The target was a 4Fe-4S Wbl-type domain-containing protein from Actinomycetes: MSTGITSLTEAAYQGDWAPLLAESRKAPGKHWAEEARCTNQDINIFVPLCDGPHEDPEIVKQKLGASLNRPRNLCASCPLAVAARCLVESLRDDDKWGIRAGLLASERSALRTAWQKRVSEEVVQAALRGATGALGKDERDAVIARFAADPSLDPGAVARGLGVTHEYVLKLARRHRQKYRPTSAPQPSTHSADAA

The starting binder was a nanobody: QVQLQESGGGLVQAGGSLRLSCAASRSLTGVVRSNWYRQPPGMQRELVATIYSEDDTKYADSVKGRFTISRDRARNTVYLQMNSLKPEDTGVYYCNALVARGYRGGIKEYWGQGTQVTVSS

Backbone model:
């Protein structure tokens, strides 16, 4: 009956993305955010200093306390389709920072991980090796991203897996690198896993 | 699309000073905040200083009174003035910017490559 953004995200955590994606499609086009309640608000209330993709969301909530009320209440008053589209766009663009659809950056980290897993790793790896097969849009995007990031991958094999020409796969990788130009910062603390 | 480059690191004696610079490759519209982080040897990266879009600043307790973050918008550069340096300040210093881009709630994070600061006793 009543379905809110929390309901949609809980389904997504369990691997069922269809409700969230269907709701997001009710806010189509490039003007989808015209009804967003965060318009004309100070953007900084949506980027609390102590919140981030690697923080524990329960600790962040304790530190922020009542200061979360304003950004969360604004997001709660968004039309559901707008909130769903906001969240889906943040997942598609891998946005790590800020409150989106009422969720802290620290809360969205688990959802971002689940979003990445909606793509079959076995299928992606097979395509990278040149195996032909059905690829969903998200799996195609994953293959392109990995090829763009790893110069040791064979362009001919990746082209076969994507069902495109050798020249076109190189074009796709160049466009991806330009669109998602990586930072040069090191990955945080992965080599210091024992330093807890 | 945005590229950040740190400079100004080096070897300095305890009690000395360094000024780090973080130059952006283009004029930054939509910057929500700029940060300096540091990664001491064998330790996790930690936040050192923040400057907000309104030029308000915040500092880690360990550097308050010794470090100053500032910005020159005309040069697209953020600075970290580090005074009264201690051996504990040794590490790789990274600049970082959070930029609101393209649509509501889309905040992108950009990092520099890092610059080494070594403070000898």
């Amino acid at each position: 009956m009543s379905t809110g953004i929390t309901s949609l995200t809980e389904a997504a955590y369990q691997g069922d993305w269809a409700p969230l994606l269907a709701e997001s499609r009710k806010a189509p086009g490039k003007h989808w955010a015209e009804e967003a309640r965060c318009t004309n608000q100070d953007i900084n209330i949506f980027v609390p200093l102590c919140d981030g993709p690697h923080e524990d969301p329960e600790i962040v909530k304790q530190k922020l306390g009542a200061s979360l009320n304003r950004p969360r209440n604004l997001c709660a008053s968004c039309p559901l389709a707008v909130a769903a589209r906001c969240l889906v766009e943040s997942l598609r663009d891998d946005d790590k920072w800020g409150i989106r659809a009422g969720l802290l950056a620290s809360e969205r980290s688990a959802l971002r991980t689940a979003w990445q897993k909606r793509v079959s790793e076995e299928v992606v790896q097979a395509a990278l090796r040149g195996a032909t097969g059905a690829l969903g849009k998200d799996e195609r995007d994953a293959v392109i991203a990995r090829f763009a990031a790893d110069p040791s991958l064979d362009p001919g094999a990746v082209a076969r897996g994507l069902g495109v020409t050798h020249e076109y796969v190189l074009k796709l990788a160049r466009r991806h690198r330009q669109k998602y130009r990586p930072t040069s910062a090191p990955q945080p603390s992965t080599h210091s896993a024992d330093a807890a | 699309q945005v590229q950040l480059q740190e400079s100004g690191g080096g070897l300095v004696q305890a009690g000395g000073s360094l000024r780090l610079s973080c130059a952006a490759s283009r004029s930054l519209t939509g910057v929500v905040r700029s940060n300096w982080y540091r990664q001491p040897p064998g330790m996790q990266r930690e936040l050192v200083a923040t400057i907000y879009s309104e030029d308000d600043t915040k500092y880690a307790d360990s550097v308050k009174g010794r470090f100053t973050i500032s910005r020159d918008r005309a040069r697209n550069t953020v600075y970290l003035q580090m005074n009264s340096l201690k051996p504990e300040d040794t590490g790789v210093y990274y600049c970082n910017a959070l930029v609101a881009r393209g649509y509501r709630g889309g905040i992108k994070e950009y990092w520099g490559q890092g610059t080494q600061v070594t403070v000898s006793s």

The site consisted mostly of target loops, with some helical residues. Binder Val32 lay against target Ile43 and Val47, while binder Arg33 hydrogen-bonded to the target's Val47 backbone. Binder Arg33, Thr50 and Lys58 gathered around target Leu49, and the binder's CDR3 reached target Trp32 and Trp97. Numbering is sequential along each chain and follows no antibody scheme. All structures and effects on binding described here were computed, and none was tested experimentally.

Phenylalanine in place of Gly105, in CDR3, was expected to help binding. The glycine had only grazed target Asp95, whereas the ring, in a shifted pose, rested against target Trp32, Ala33, Ala36 and Cys38. Covering this largely nonpolar patch probably supplied the gain. The mutant became the parent sequence, meaning the best design so far and the basis for further edits.

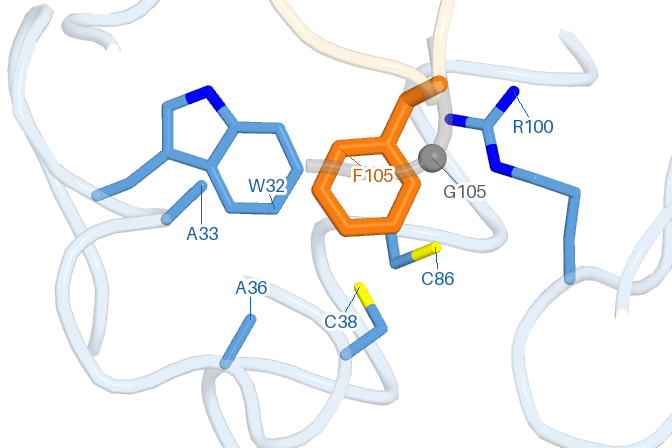
Phenylalanine in place of Gly105 near target Trp32, Ala33, Ala36 and Cys38, with the old residue gray, the new orange and the target's residues blue. The close-ups each come from a single predicted structure, whose polar contacts are dashed; a bond that most other predictions lack is treated as absent in the text.

Phenylalanine in place of Leu98, with lysine in place of Tyr103, left predicted binding about the same. Within CDR3, Phe98 kept the leucine's contact with target Trp97, and Lys103 found no stable partner where the tyrosine had made only glancing contact. The binder moved, gaining a hydrogen bond from its Val32 backbone to target Asn44 but losing the one from its Glu54. Such exchanges may have cancelled out, and neither edit was kept.

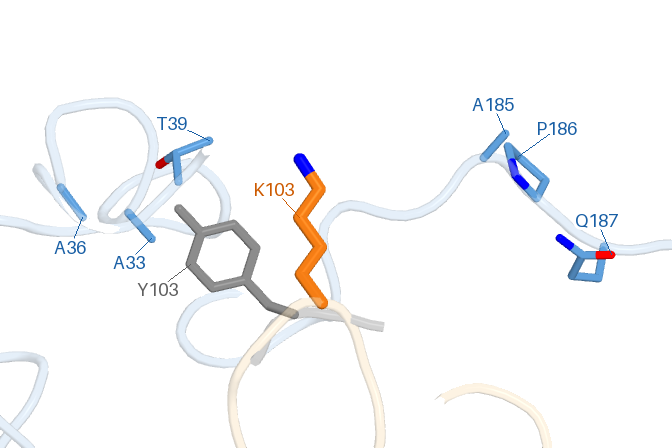
Lysine in place of Tyr103, with target Ala33, Thr39 and Gln187.

In CDR1, glutamine in place of Arg33 was expected to hurt greatly. The arginine had bonded to the backbone of target Val47 and lain along target Leu49; the glutamine did neither and merely brushed target Trp97. A shorter, neutral side chain apparently could not hold this loop, and a new bond from binder Ser53 to target Asn44 did not compensate.

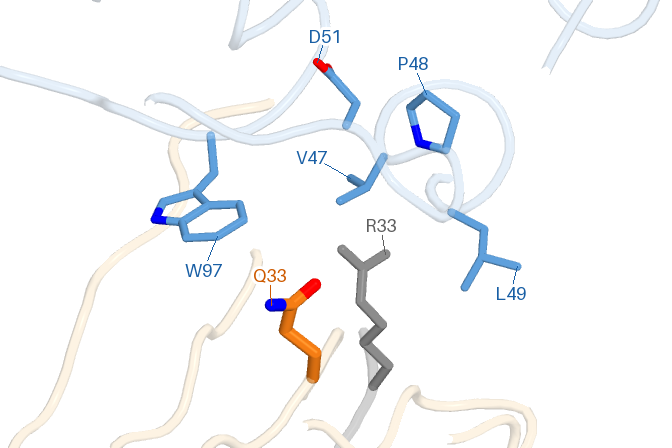
Glutamine in place of Arg33, with target Val47, Leu49 and Trp97.

Lysine in place of Arg33 also carried a large predicted penalty. The mutant could not be placed reliably on the target, so its contacts were unknown. Positive charge alone seemed insufficient, which suggested a need for arginine's flat guanidinium group, well suited to donating hydrogen bonds to backbone carbonyls.

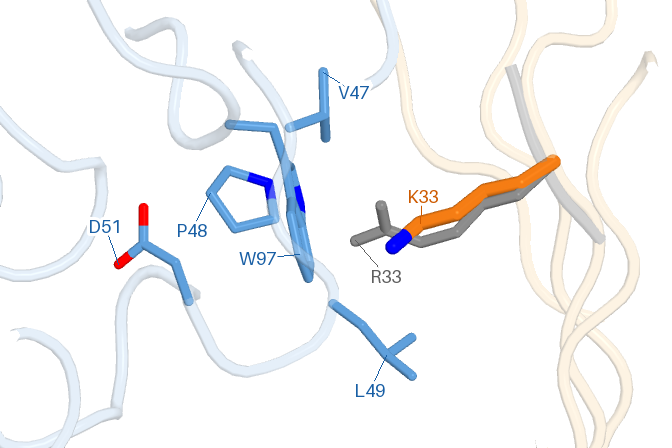
Lysine in place of Arg33, laid onto the parent's pose beside target Val47, Pro48, Leu49 and Asp51.

A mutant with tryptophan in place of Tyr103 and tyrosine in place of Phe105 was expected to hurt binding. Trp103 reached target Cys38, but Tyr105 left the patch around target Trp32 and only skimmed target Asp95 and Thr183. Losing the phenylalanine's packing was a plausible cause, although the edits were not tested separately.

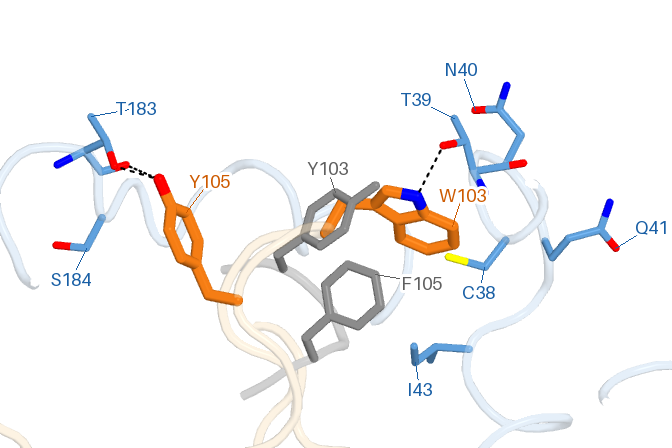
Tryptophan in place of Tyr103 and tyrosine in place of Phe105, with target Cys38, Ile43 and Thr183.

Glutamate in place of Phe105, together with aspartate in place of Gly106, was expected to hurt severely. No dependable model of the complex emerged. The edits removed a ring from a nonpolar patch and put an acid where glycine had approached target Asp95, so lost packing, charge repulsion or reduced loop flexibility could each have contributed.

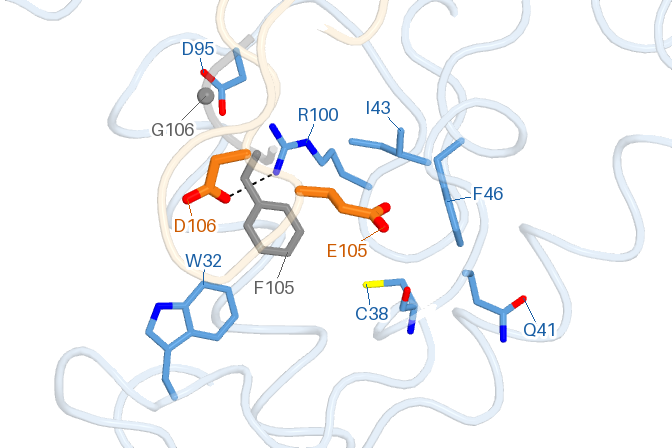
Glutamate in place of Phe105 and aspartate in place of Gly106, with target Trp32, Cys38 and Asp95.

With valine in place of Leu98, predicted binding fell sharply. Leucine had rested on target Trp97, while the mutant had no trustworthy pose to inspect. Valine is also hydrophobic, but it is shorter and branches closer to the backbone, so it may have failed to reach the indole.

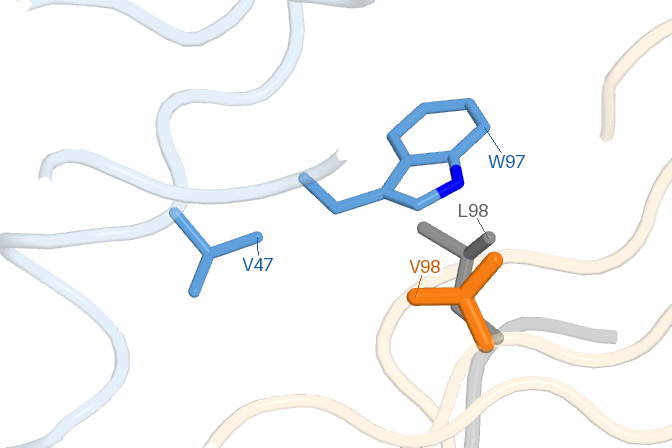
Valine in place of Leu98, with target Val47 and Trp97.

Tyrosine in place of Thr50, in CDR2, was expected to hurt. Both side chains touched target Leu49, but with the ring present the binder shifted, and its Arg33 lost hold of target Val47 and Leu49. The added bulk appeared to preserve a local contact at a neighbor's expense.

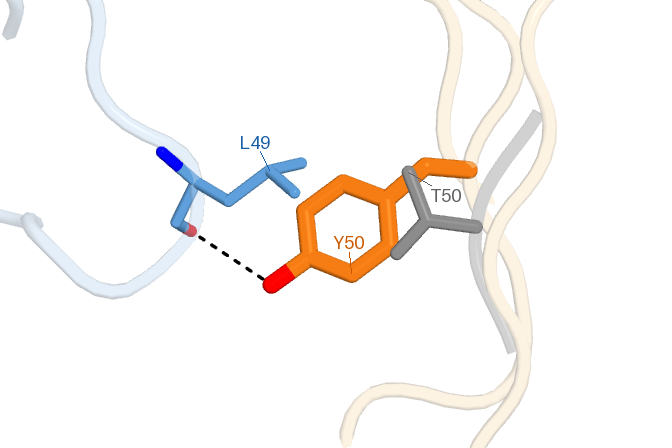
Tyrosine in place of Thr50, beside target Leu49.

Asparagine in place of both Tyr52 and Glu54 was expected to help greatly. Glu54 had bonded to target Asn44 but sat near the like charge of target Asp42, whereas neutral Asn54 hydrogen-bonded to that aspartate. Asn52 retained the tyrosine's contact with target Asn44 and added target Leu49. In the adjusted pose, binder Ser53 bonded to target Asn44, and binder Arg33 to the backbone of target Pro48 and Leu49. Relief of repulsion and a closer CDR2 fit were both plausible, though their shares could not be separated. Both edits entered the parent sequence.

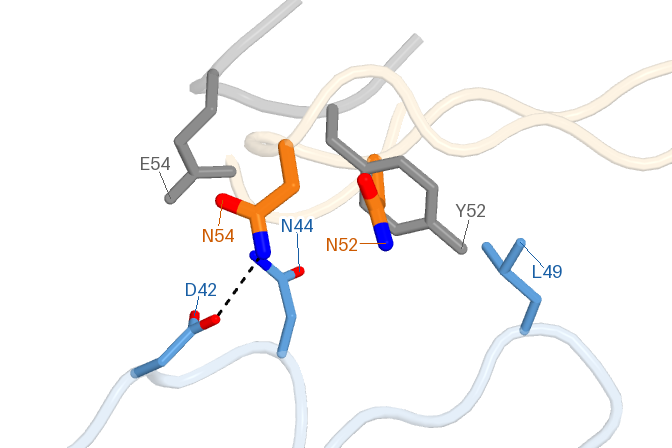
Asparagine in place of Tyr52 and Glu54, with target Asp42, Asn44 and Leu49.

Glutamate in place of Leu98 was expected to hurt badly. It still lay against target Trp97, but the pose changed and binder Arg33 lost its bond to the target's Leu49 backbone. Shielding a carboxylate from water is costly, so the same contact was probably much less favorable with an acid than with leucine.

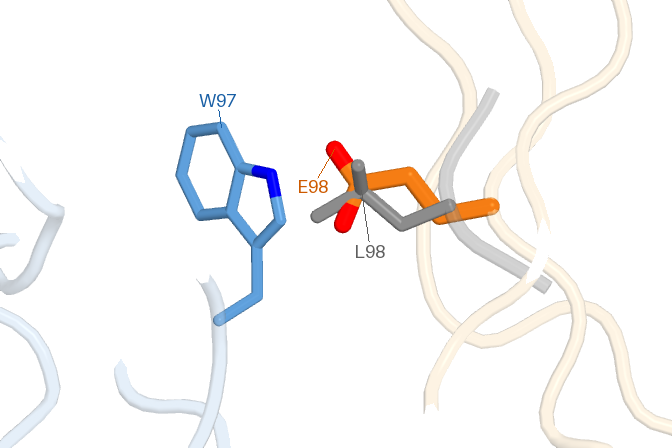
Glutamate in place of Leu98, beside target Trp97.

Aspartate in place of Arg104 made no appreciable difference to the prediction and was not retained. Arginine had touched target Trp32, Ala33 and Cys38, of which aspartate kept only Trp32. A new salt bridge between binder Arg101 and target Asp93 may have offset the loss.

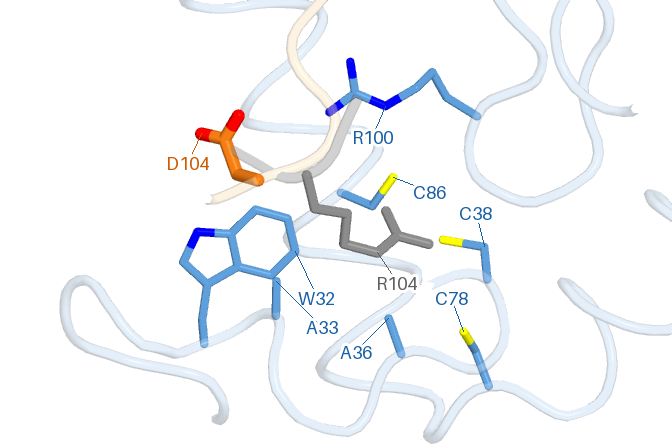
Aspartate in place of Arg104, with target Trp32, Ala33 and Cys38.

Combining tyrosine in place of Phe105 with phenylalanine in place of Ile107 was expected to hurt. Position 105 traded target Cys38 and Ile43 for contact with target Trp32 and a bond to the target's Lys30 backbone. Phe107 kept target Trp97, added target Ile43, Val47 and Gly98, and bonded through its backbone to target Asp95. These richer contacts did not explain the decline.

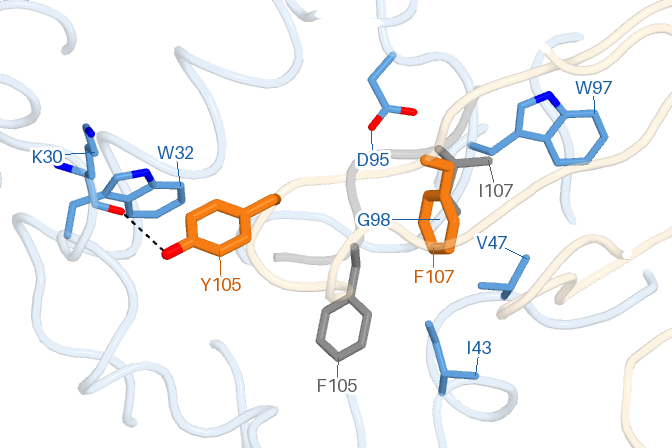
Tyrosine in place of Phe105 and phenylalanine in place of Ile107, with target Lys30, Trp32, Ile43 and Trp97.

Tyrosine in place of Lys58 and aspartate in place of Glu109 were together expected to help. Where lysine had touched only target Leu49, the CDR2 tyrosine spread across target Leu49, Cys50 and Lys63. In CDR3, Asp109 stayed against target Trp97 and made a hydrogen bond to it that the parent's glutamate lacked. Binder Thr50 also gained a bond to the target's Leu49 backbone, and binder Leu47, in the framework, met target Cys50. The broad ring, the shorter acid or both may have improved the fit, and the pair was carried into the parent sequence.

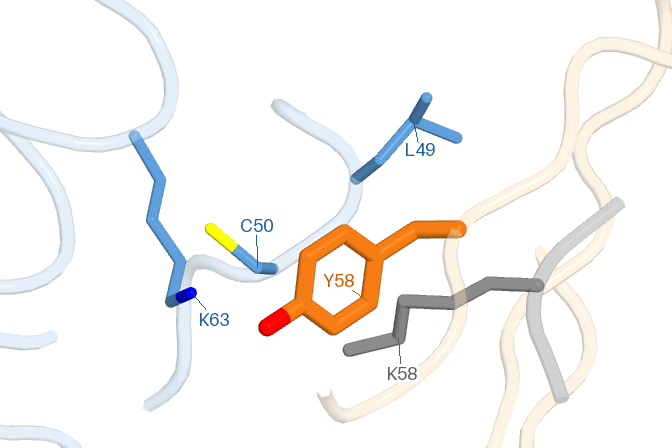
Tyrosine in place of Lys58, with target Leu49, Cys50 and Lys63.

Predicted binding weakened with isoleucine in place of Thr50 and leucine in place of Tyr103. Isoleucine still touched target Leu49 but, lacking a hydroxyl, lost the bond to its backbone. Tyr103 had by now been bonding to the backbone of target Cys38 and Gln41, while leucine made no lasting contact. Either loss of polar contact might have been responsible.

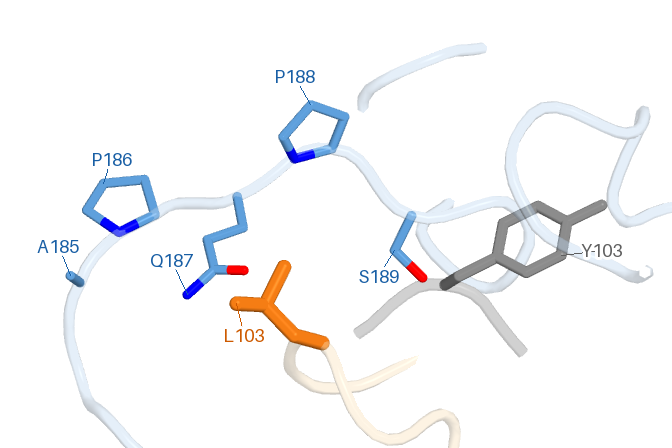
Leucine in place of Tyr103, with the parent laid onto the new pose near target Ala185 through Ser189.

Glycine in place of Asp56, with histidine in place of Arg104, was expected neither to help nor to hurt. Glycine gave up most of a CDR2 contact with target Leu49. Histidine kept the arginine's packing against target Cys38, Ile43 and Phe46, losing a bond to the target's Ile99 backbone but also the like-charge encounter with target Arg100. These effects perhaps balanced, and the parent sequence stood.

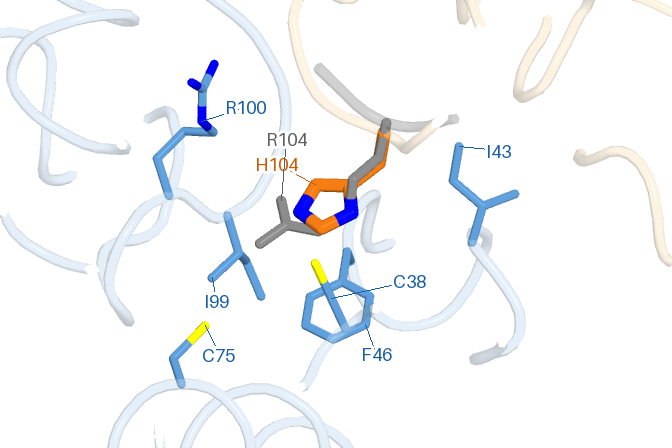
Histidine in place of Arg104, with target Cys38, Ile43, Phe46, Ile99 and Arg100.

Tryptophan in place of Asn52 was expected to hurt substantially. The indole kept contact with target Leu49 but not target Asn44. As the binder moved, its Arg33 surrendered the backbone bonds to target Pro48, Leu49 and Asp51 and returned to target Val47. A large ring here seemed to prevent close seating, consistent with the earlier gain when Tyr52 was among the residues replaced.

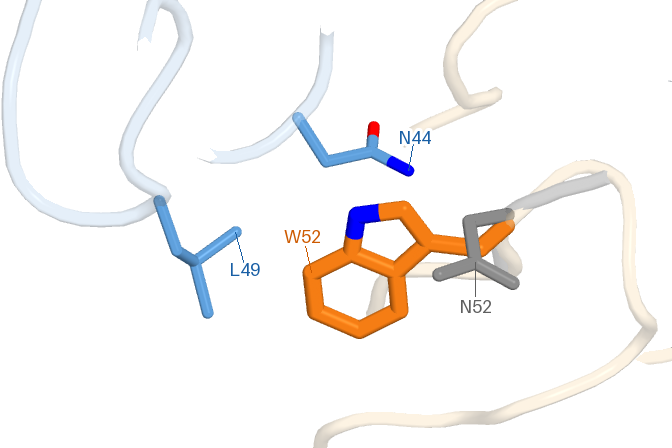
Tryptophan in place of Asn52, with the parent laid onto the new pose beside target Asn44 and Leu49.

Glycine in place of Tyr103 and histidine in place of Arg104 left expected binding essentially unchanged, and neither was adopted. Glycine lost all of the tyrosine's steady contacts, and histidine retained only target Cys38. The contacts did not account for this tolerance, but it hinted that the earlier penalty for Ile50 with Leu103 owed more to the binder's position 50.

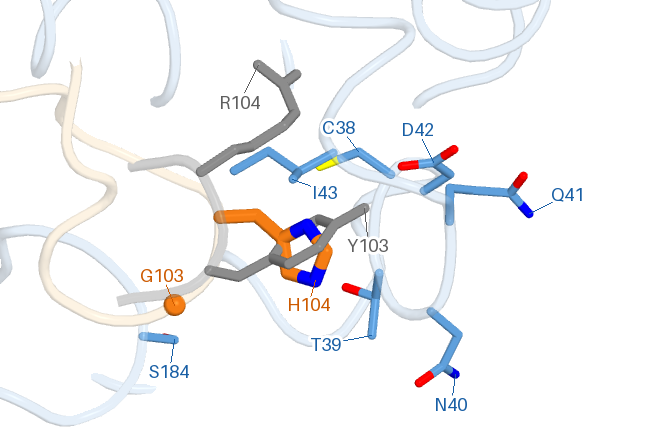
Glycine in place of Tyr103 and histidine in place of Arg104, with target Cys38, Thr39, Gln41 and Ile43.

The best design overall carried Asn52, Asn54, Tyr58, Phe105 and Asp109. It had a confidently modeled interface and was predicted to bind far better than the starting nanobody: QVQLQESGGGLVQAGGSLRLSCAASRSLTGVVRSNWYRQPPGMQRELVATINSNDDTYYADSVKGRFTISRDRARNTVYLQMNSLKPEDTGVYYCNALVARGYRFGIKDYWGQGTQVTVSS

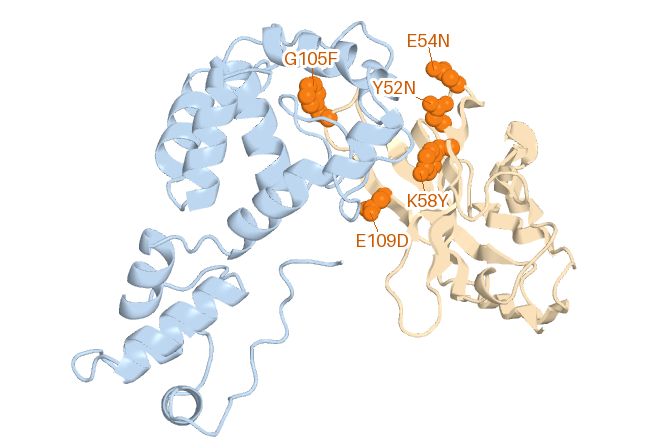
The whole final complex, with the target pale blue, the binder pale orange and the side chains that differ from the start as orange spheres.

The predictions favored a binder that gripped the target loop from Val47 to Asp51 by its backbone. That called for arginine at binder position 33, supported by a small hydroxyl-bearing residue at 50. Compact, neutral amides at binder positions 52 and 54 were favored as a pair beside target Asp42 and Asn44, as was tyrosine at 58 together with aspartate at 109. Target Trp97 appeared to need a hydrophobic partner of at least leucine's reach at binder position 98. Phenylalanine was preferred at binder position 105, where it finally lay against target Trp32, Ala33, Cys86 and Arg100.

The models argued against replacing binder Arg33, even with lysine, against large rings at 50 or 52, and against a short or acidic side chain at 98. Every mutant that gave up Phe105 also fared worse, though each carried a second edit. Binder positions 103 and 104 tolerated several very different residues despite their extensive final contacts, so contacts alone were a poor guide to which side chains mattered.